The target is a bacterial periplasmic heavy metal sensor.

Target sequence: MQQQRTIGLKPEQRTTITRAIQEFQTKVLDLQWQMQDETQRLTELLDKPAVDQTAALAQIDKLLAVERDVKRAHIGLLIQIKNNLTADQQARLRQVSSP

Starting binder: MRDLLEALLDELEIYLAVVLILARDEPDPEALERLFRGALRMFRVIYDFYRELGGDSPEARRAERLLRRARREFRRRFRRR

Computed backbone of the complex, before any changes:
Amino acid sequence: MQQQRTIGLKPEQRTTITRAIQEFQTKVLDLQWQMQDETQRLTELLDKPAVDQTAALAQIDKLLAVERDVKRAHIGLLIQIKNNLTADQQARLRQVSSP
Amino acid sequence: MRDLLEALLDELEIYLAVVLILARDEPDPEALERLFRGALRMFRVIYDFYRELGGDSPEARRAERLLRRARREFRRRFRRR
């Protein structure tokens, strides 16, 4: 019975934004597992007395690609939410910090 | 002169406000936890991204204030008795 209290969000906006956040949460979890995997592989390469520099630097590139995807996912969600709001809604929500 | 951190913080503020609206009516404690932790993670990723691009802005205090406000609102929502 409390669905009517979402001030400033229409039901369609709420549904769209909630789905976007849920899909984002799933994607971020997967990226965190990838980061853990790629970090472990780099550790294994570095744990040798003689380190293969070409292989280690290629592994660094894989870590950087995961970091890029994490940033893209986060900034992408900010944009998705912004684009699901009207200009009036955006202005009202920003005024929270400047009365 | 458009400061990237200020632009990102404006968007993060909108995101936080939306998350708080959704959290107000969310009955599932685990979903609420995910919303709040997601907001904290969003802030940290955005701020780290700005710092990686060489940013060293005094606006860091604004970012920290937003984070503290989010934590207060979340605690109030869950610890009401």

Every structure and every effect on binding described here is predicted by computation, not measured.

## Trial 1: D10N

D10N is predicted to be neutral. In the binder's first helix, Asp10 rests against target Arg94, whereas Asn10 only grazes it. Neither that contact nor the negative charge seems essential here. The starting design remains the incumbent.

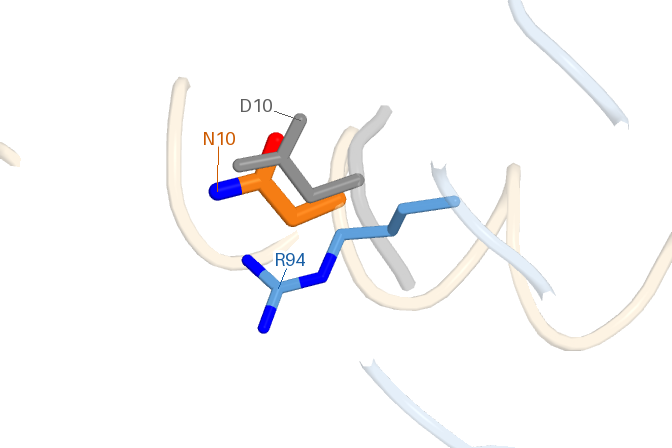
D10N beside target Arg94, with the old side chain gray, the new one orange and the target residue blue. In every panel, a dashed line is a polar contact in that particular model; some don't hold up in repeat predictions, and the text doesn't count them.

## Trial 2: L22E+R24Q+R41K+R69V

L22E+R24Q+R41K+R69V is predicted to impair binding severely and is dropped. In the incumbent, Leu22 lies against target Arg14 and Arg41 against target Val28, while Arg24 sits near the like-charged target Arg5 and Arg69 brushes target Val96. The variant cannot be placed reliably, so contacts cannot identify the damaging mutation.

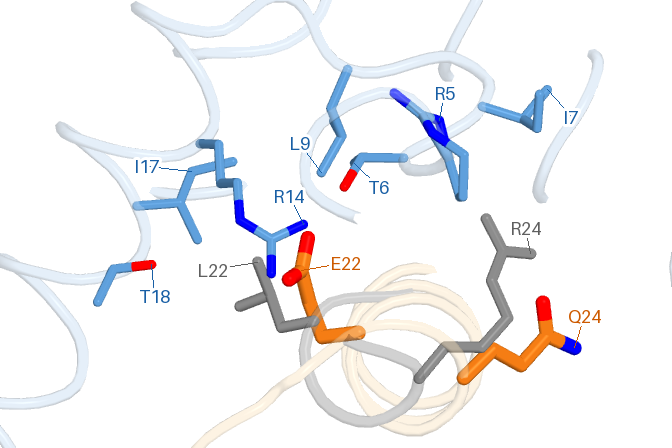
L22E and R24Q, overlaid on the incumbent's pose, near target Arg5 and Arg14.

## Trial 3: E11R

E11R is predicted to be very harmful. Binder Glu11 touches target Leu78 and forms a salt bridge with target Lys82; with arginine, no dependable complex emerges. Repulsion between the new positive charge and that lysine is a plausible cause. The incumbent stands.

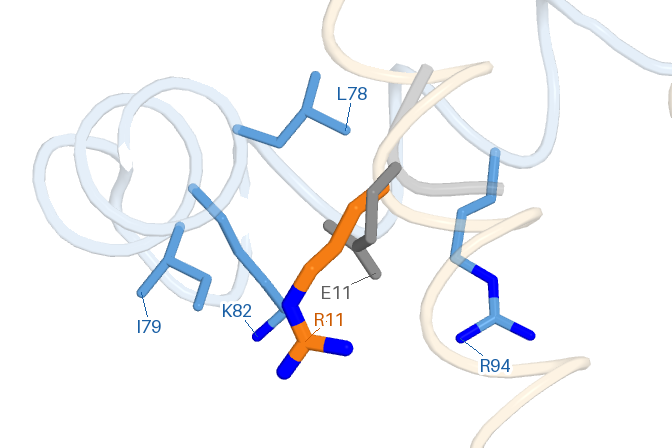
E11R with target Leu78, Lys82 and Arg94.

## Trial 4: L35I

L35I is predicted to weaken binding and is not kept. Leu35, in the binder's second helix, sits against target Ile21, which Ile35 only skims. Contacts also shift elsewhere, with binder Phe49 leaving target Ile75. Isoleucine branches closer to the backbone, so shape may matter here as well as hydrophobicity.

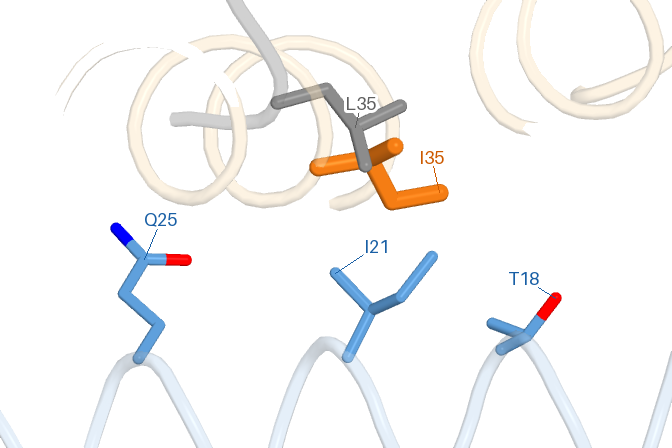
L35I among target Thr18, Ile21 and Gln25.

## Trial 5: E11K+R34E+L35V+R41Y

E11K+R34E+L35V+R41Y is predicted to be strongly deleterious and is discarded. The original residues meet target Leu78, Lys82, Gln25, Ile21 and Val28, but the variant's placement is uncertain. It again puts a positive charge at binder position 11 and an early branch at 35, though their shares of the loss cannot be separated.

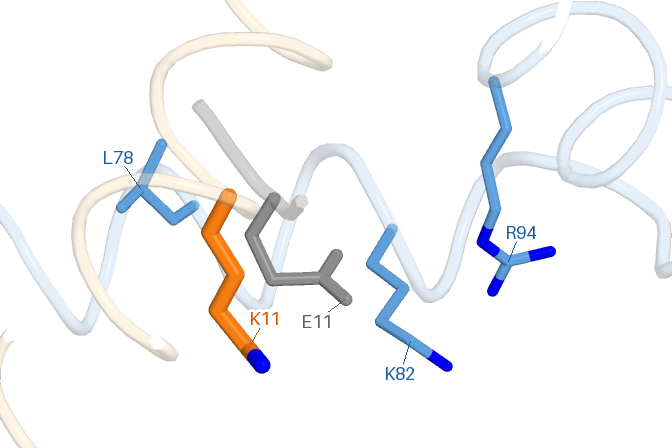
E11K near target Leu78, Lys82 and Arg94.

## Trial 6: I46F+F49L+E52P

I46F+F49L+E52P is predicted to be harmless, without displacing the incumbent. Binder residue 46 moves from target Leu78 to His74, and residue 49 trades target Ile75 for Val70. Pro52 gives up the salt bridge to target Lys71, which binder Tyr50 now touches. The new contacts may offset the lost ones.

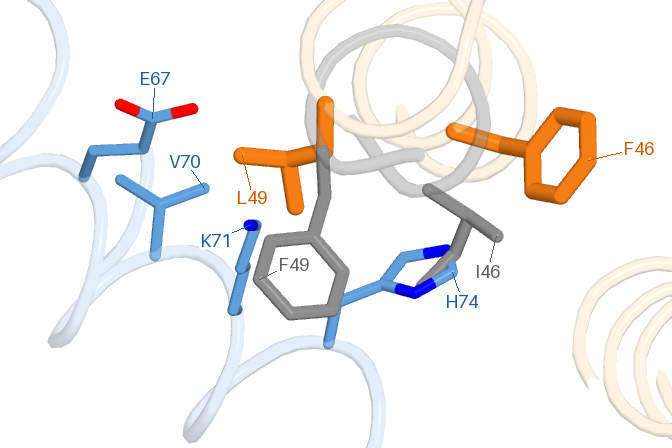
F49L and I46F, with the old binder overlaid on the new pose, near target Val70, Lys71 and His74.

## Trial 7: Y15V

Y15V is predicted to diminish binding, so tyrosine stays. Binder Tyr15 spans target Leu77, Leu78 and Ile81, while valine reaches only Ile81. The smaller side chain probably leaves this hydrophobic patch underfilled.

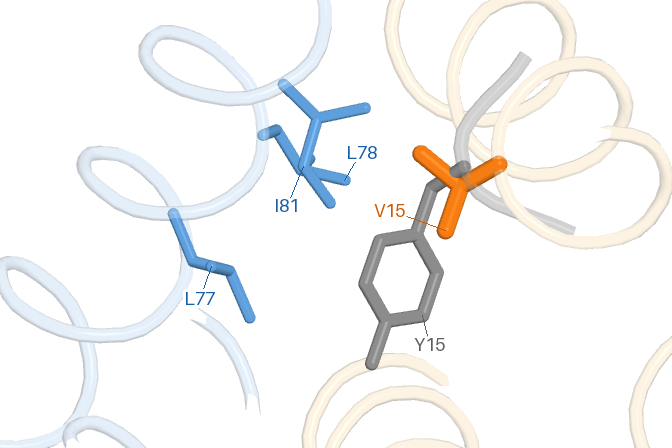
Y15V against target Leu77, Leu78 and Ile81.

## Trial 8: E11L

E11L is predicted to improve binding and enters the incumbent. Binder Leu11 loses the salt bridge but still lies against target Leu78 and Lys82, and binder Leu12 now reaches Leu78 too. Nonpolar contact with that leucine and the lysine's hydrocarbon stem appears to be worth more than the charge pair.

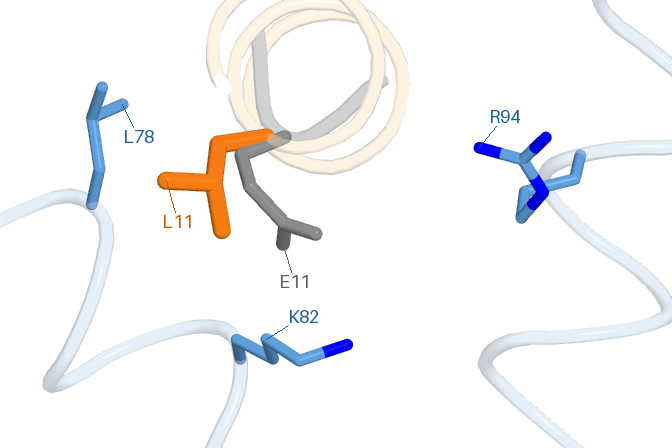
E11L beside target Leu78 and Lys82.

## Trial 9: Y15F+I21M+R34L+E52R

Y15F+I21M+R34L+E52R is predicted to weaken binding sharply and is set aside. On the binder, Phe15 keeps tyrosine's partners, Met21 adds target Ile7, and Leu34 engages target Gln25. However, Arg52 loses the salt bridge to target Lys71, and binder Ile46 and Phe49 leave target Ile75. That bridge disappears harmlessly in trial 6, so the contacts do not clearly explain so large a drop.

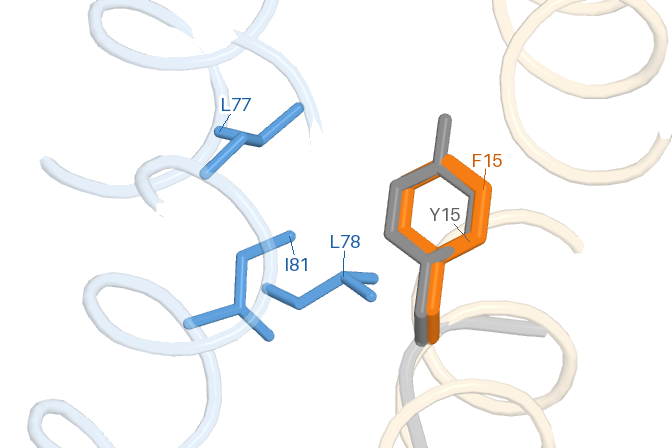
Y15F with target Leu77, Leu78 and Ile81.

## Trial 10: G38D

G38D is predicted to leave binding about the same. Binder Gly38 has no lasting partner, whereas aspartate touches target Phe24 and hydrogen-bonds to target Gln25. The cost of stripping water from a carboxylate may cancel the gain. The incumbent is unchanged.

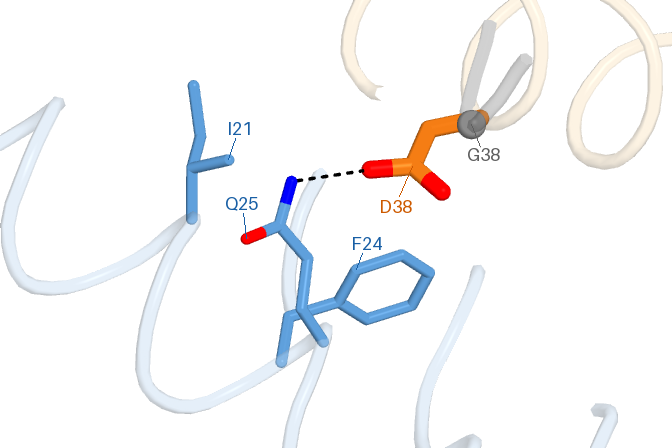
G38D near target Phe24 and Gln25.

## Trial 11: D10Y+A17V+L22E+V45D

D10Y+A17V+L22E+V45D is predicted to be highly deleterious and is rejected. No trustworthy bound arrangement is found. In the incumbent, Asp10 pairs with target Arg94, Ala17 meets target Leu93, Leu22 meets target Arg14, and Val45 sits among target Val70, Lys71 and His74. Charging two packed hydrophobic positions could be costly, but neither change is isolated.

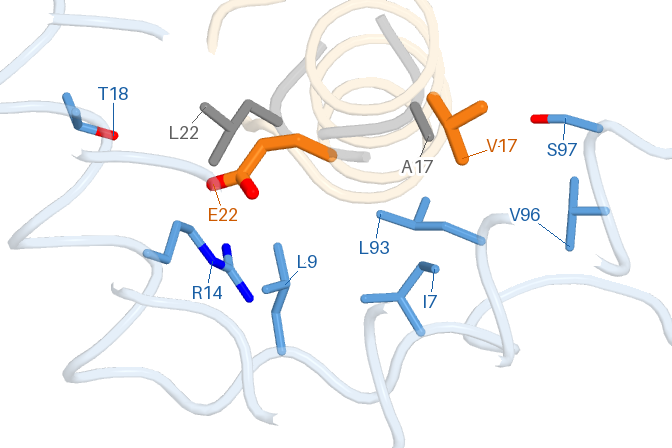
L22E and A17V with target Leu9, Arg14 and Leu93.

## Trial 12: E13K+Y15V+I46L+F49W

E13K+Y15V+I46L+F49W is predicted to diminish binding greatly, so the incumbent holds. Binder residue 46 loses target Ile75 and Leu78, while Val15 and Trp49 keep their predecessors' partners and Lys13 stays peripheral. Y15V, already unfavorable alone, probably contributes.

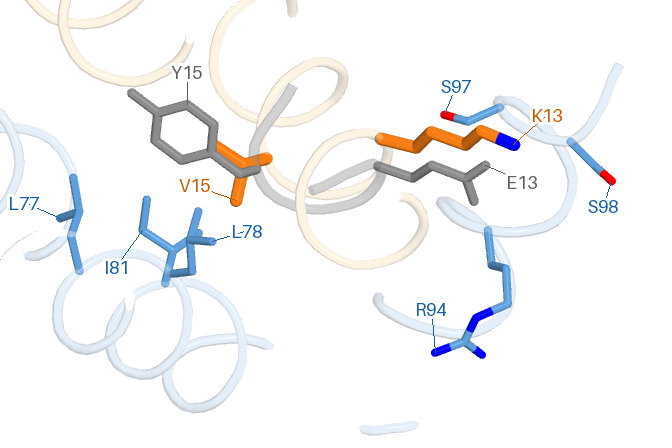
Y15V and E13K with target Leu78, Ile81 and Ser97.

## Trial 13: M42T

The prediction for M42T is neutral, and methionine is retained. Binder Met42 touches target Phe24, His74, Leu77 and Leu78. Threonine keeps only His74 and Leu78, but adds a hydrogen bond to the histidine that may compensate for its shorter reach.

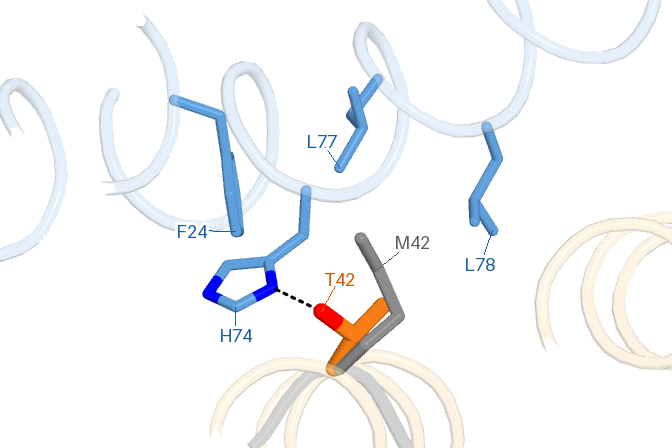
M42T among target Phe24, His74, Leu77 and Leu78.

## Trial 14: D25E

D25E is predicted to be harmless, and the incumbent stays. Either acid at binder position 25 forms a salt bridge with target Arg14, suggesting that this pairing tolerates an extra methylene group.

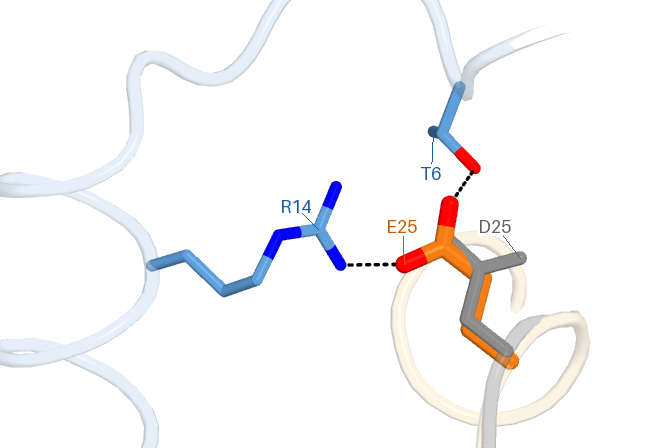
D25E beside target Thr6 and Arg14.

## Trial 15: I21E+D25E+G38D+I46V

I21E+D25E+G38D+I46V is predicted to strengthen binding, and all four mutations are carried forward. Where binder Ile21 simply touches target Leu9, Glu21 lies along the target loop and hydrogen-bonds to the backbone of Ile7, Gly8 and Leu9. A carboxylate suits the backbone NH groups that loops often leave free.

Binder Glu25 keeps the bridge to target Arg14, Asp38 hydrogen-bonds to target Gln25, and Val46 nearly loses contact. Since D25E and G38D are each neutral alone, the loop bonds are an attractive explanation, although I21E is not isolated.

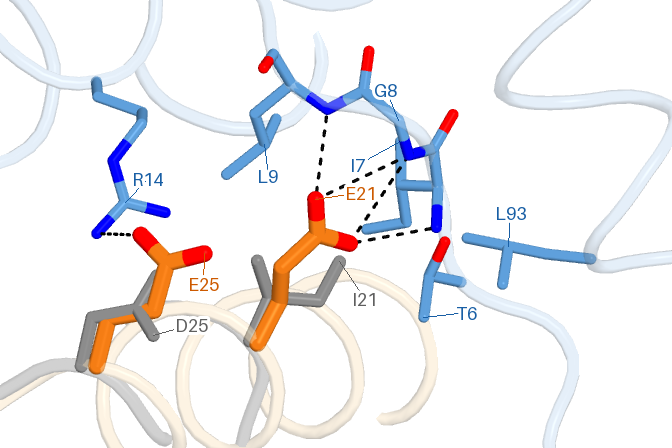
I21E and D25E with target Ile7, Gly8, Leu9 and Arg14.

## Trial 16: L11R+L12F+Y15F+E25D

L11R+L12F+Y15F+E25D is predicted to impair binding heavily and is not adopted. Binder Arg11 keeps leucine's contacts but brings positive charge close to target Lys82, and Asp25 loses the bridge to target Arg14. Binder Phe12 stays marginal, while Phe15 adds target Leu77. Repulsion would fit trial 3, though the other mutations may contribute.

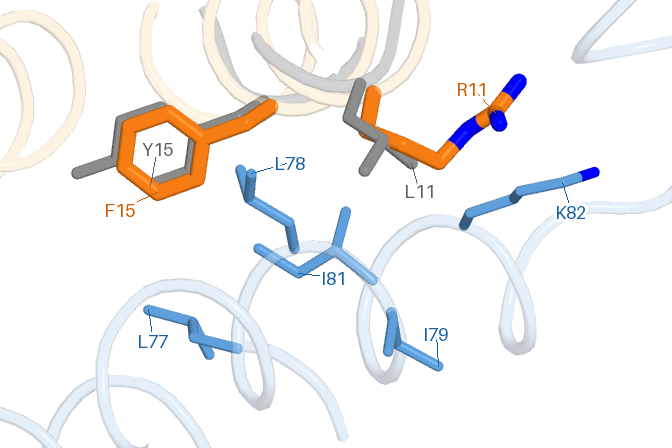
Y15F and L11R near target Leu77, Leu78, Ile81 and Lys82.

## Trial 17: E25S+D38L+R41S

E25S+D38L+R41S is predicted to be harmful, leaving the incumbent in place. Binder Ser25 replaces the salt bridge to target Arg14 with a hydrogen bond. Leu38 leans on target Phe24 and Gln25 without aspartate's hydrogen bond, and binder residue 41 switches from packing to hydrogen bonding with target His74. The lost charge pair may account for part of the decline.

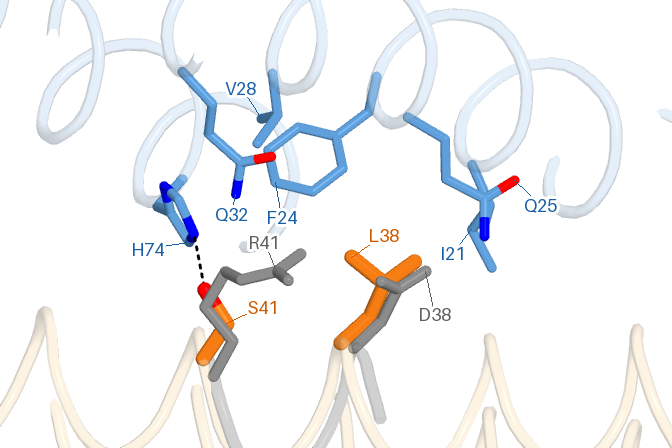
D38L and R41S with target Phe24, Gln25 and His74.

## Trial 18: I14K+R34Y+D38L+R41V

I14K+R34Y+D38L+R41V is predicted to weaken binding drastically and is dropped. The incumbent's Ile14 lies against target Lys82 and Leu93, its Arg34 and Asp38 by target Gln25, and its Arg41 on target His74. Lysine may be poorly suited to a partly hydrophobic, positively charged site, but without a reliable complex this remains conjecture.

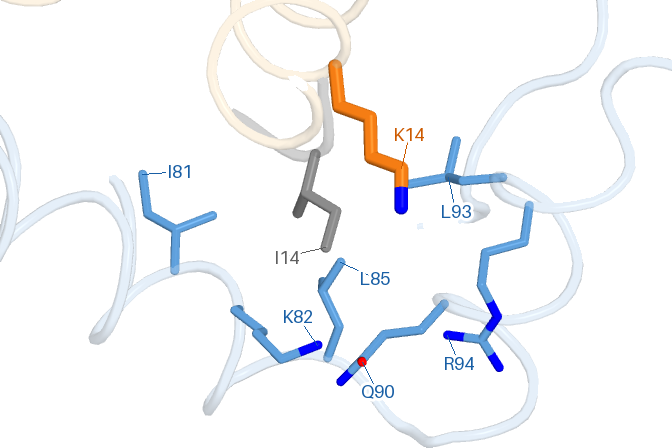
I14K, overlaid on the incumbent's pose, near target Lys82, Leu85 and Leu93.

## Trial 19: D10E+R41E+E52D

D10E+R41E+E52D is predicted to boost binding and becomes the incumbent. Binder Asp10 has no stable contact in the preceding design, whereas Glu10 forms salt bridges with target Lys82 and Arg94. Binder residue 41 loosens its contact with target His74, and Asp52 preserves the bridge to target Lys71. The longer reach at position 10 may explain the gain, but the three mutations are assessed only together.

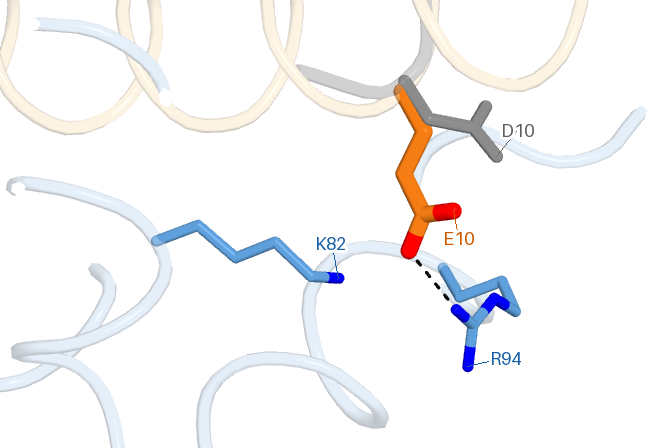
D10E with target Lys82 and Arg94.

## The final design

The best design comes from trial 19 and carries D10E+E11L+I21E+D25E+G38D+R41E+I46V+E52D. It is predicted to bind far better than the start, with a confidently modelled interface.

Final binder: MRDLLEALLELLEIYLAVVLELAREEPDPEALERLFRDALEMFRVVYDFYRDLGGDSPEARRAERLLRRARREFRRRFRRR

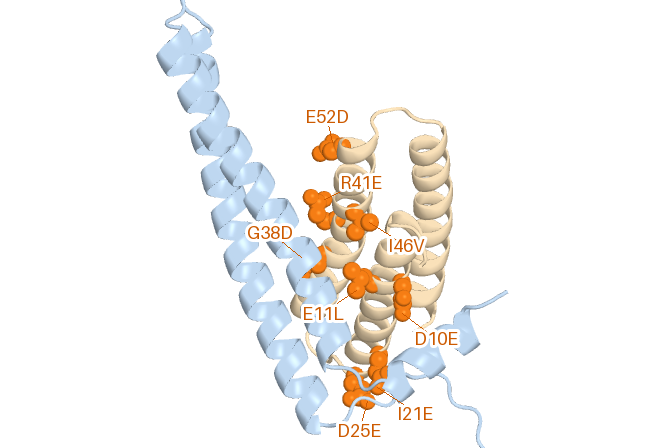
The final complex, with the target pale blue, the binder pale orange and side chains that differ from the start as orange spheres.

## What this target wants

The predictions favor a hydrophobic center across two binder helices. On the first, Leu11 and a large ring such as Tyr15 cover target Leu78 and its neighbors, while Ile14, Ala17 and Val18 extend the surface to target Ile7, Ile17, Leu85 and Leu93. On the second, leucine is preferred to isoleucine at position 35, against target Ile21, and Met42 and Val45 meet target His74. Binder positions 42, 46 and 49 tolerate some substitutions.

Around this center, the predictions favor acidic binder residues: Glu10 for target Lys82 and Arg94, Glu21 for the target loop backbone at residues 7–9, and Glu25 for target Arg14. The support for these comes from combined mutations. The binder's polar contacts at 38 and 52 appear more optional.

The predictions argue most clearly against positive charge at binder position 11, valine at 15 and isoleucine at 35. Charges at 14, 22 and 45, and phenylalanine at 15, also merit caution, although they appear only within unfavorable combinations.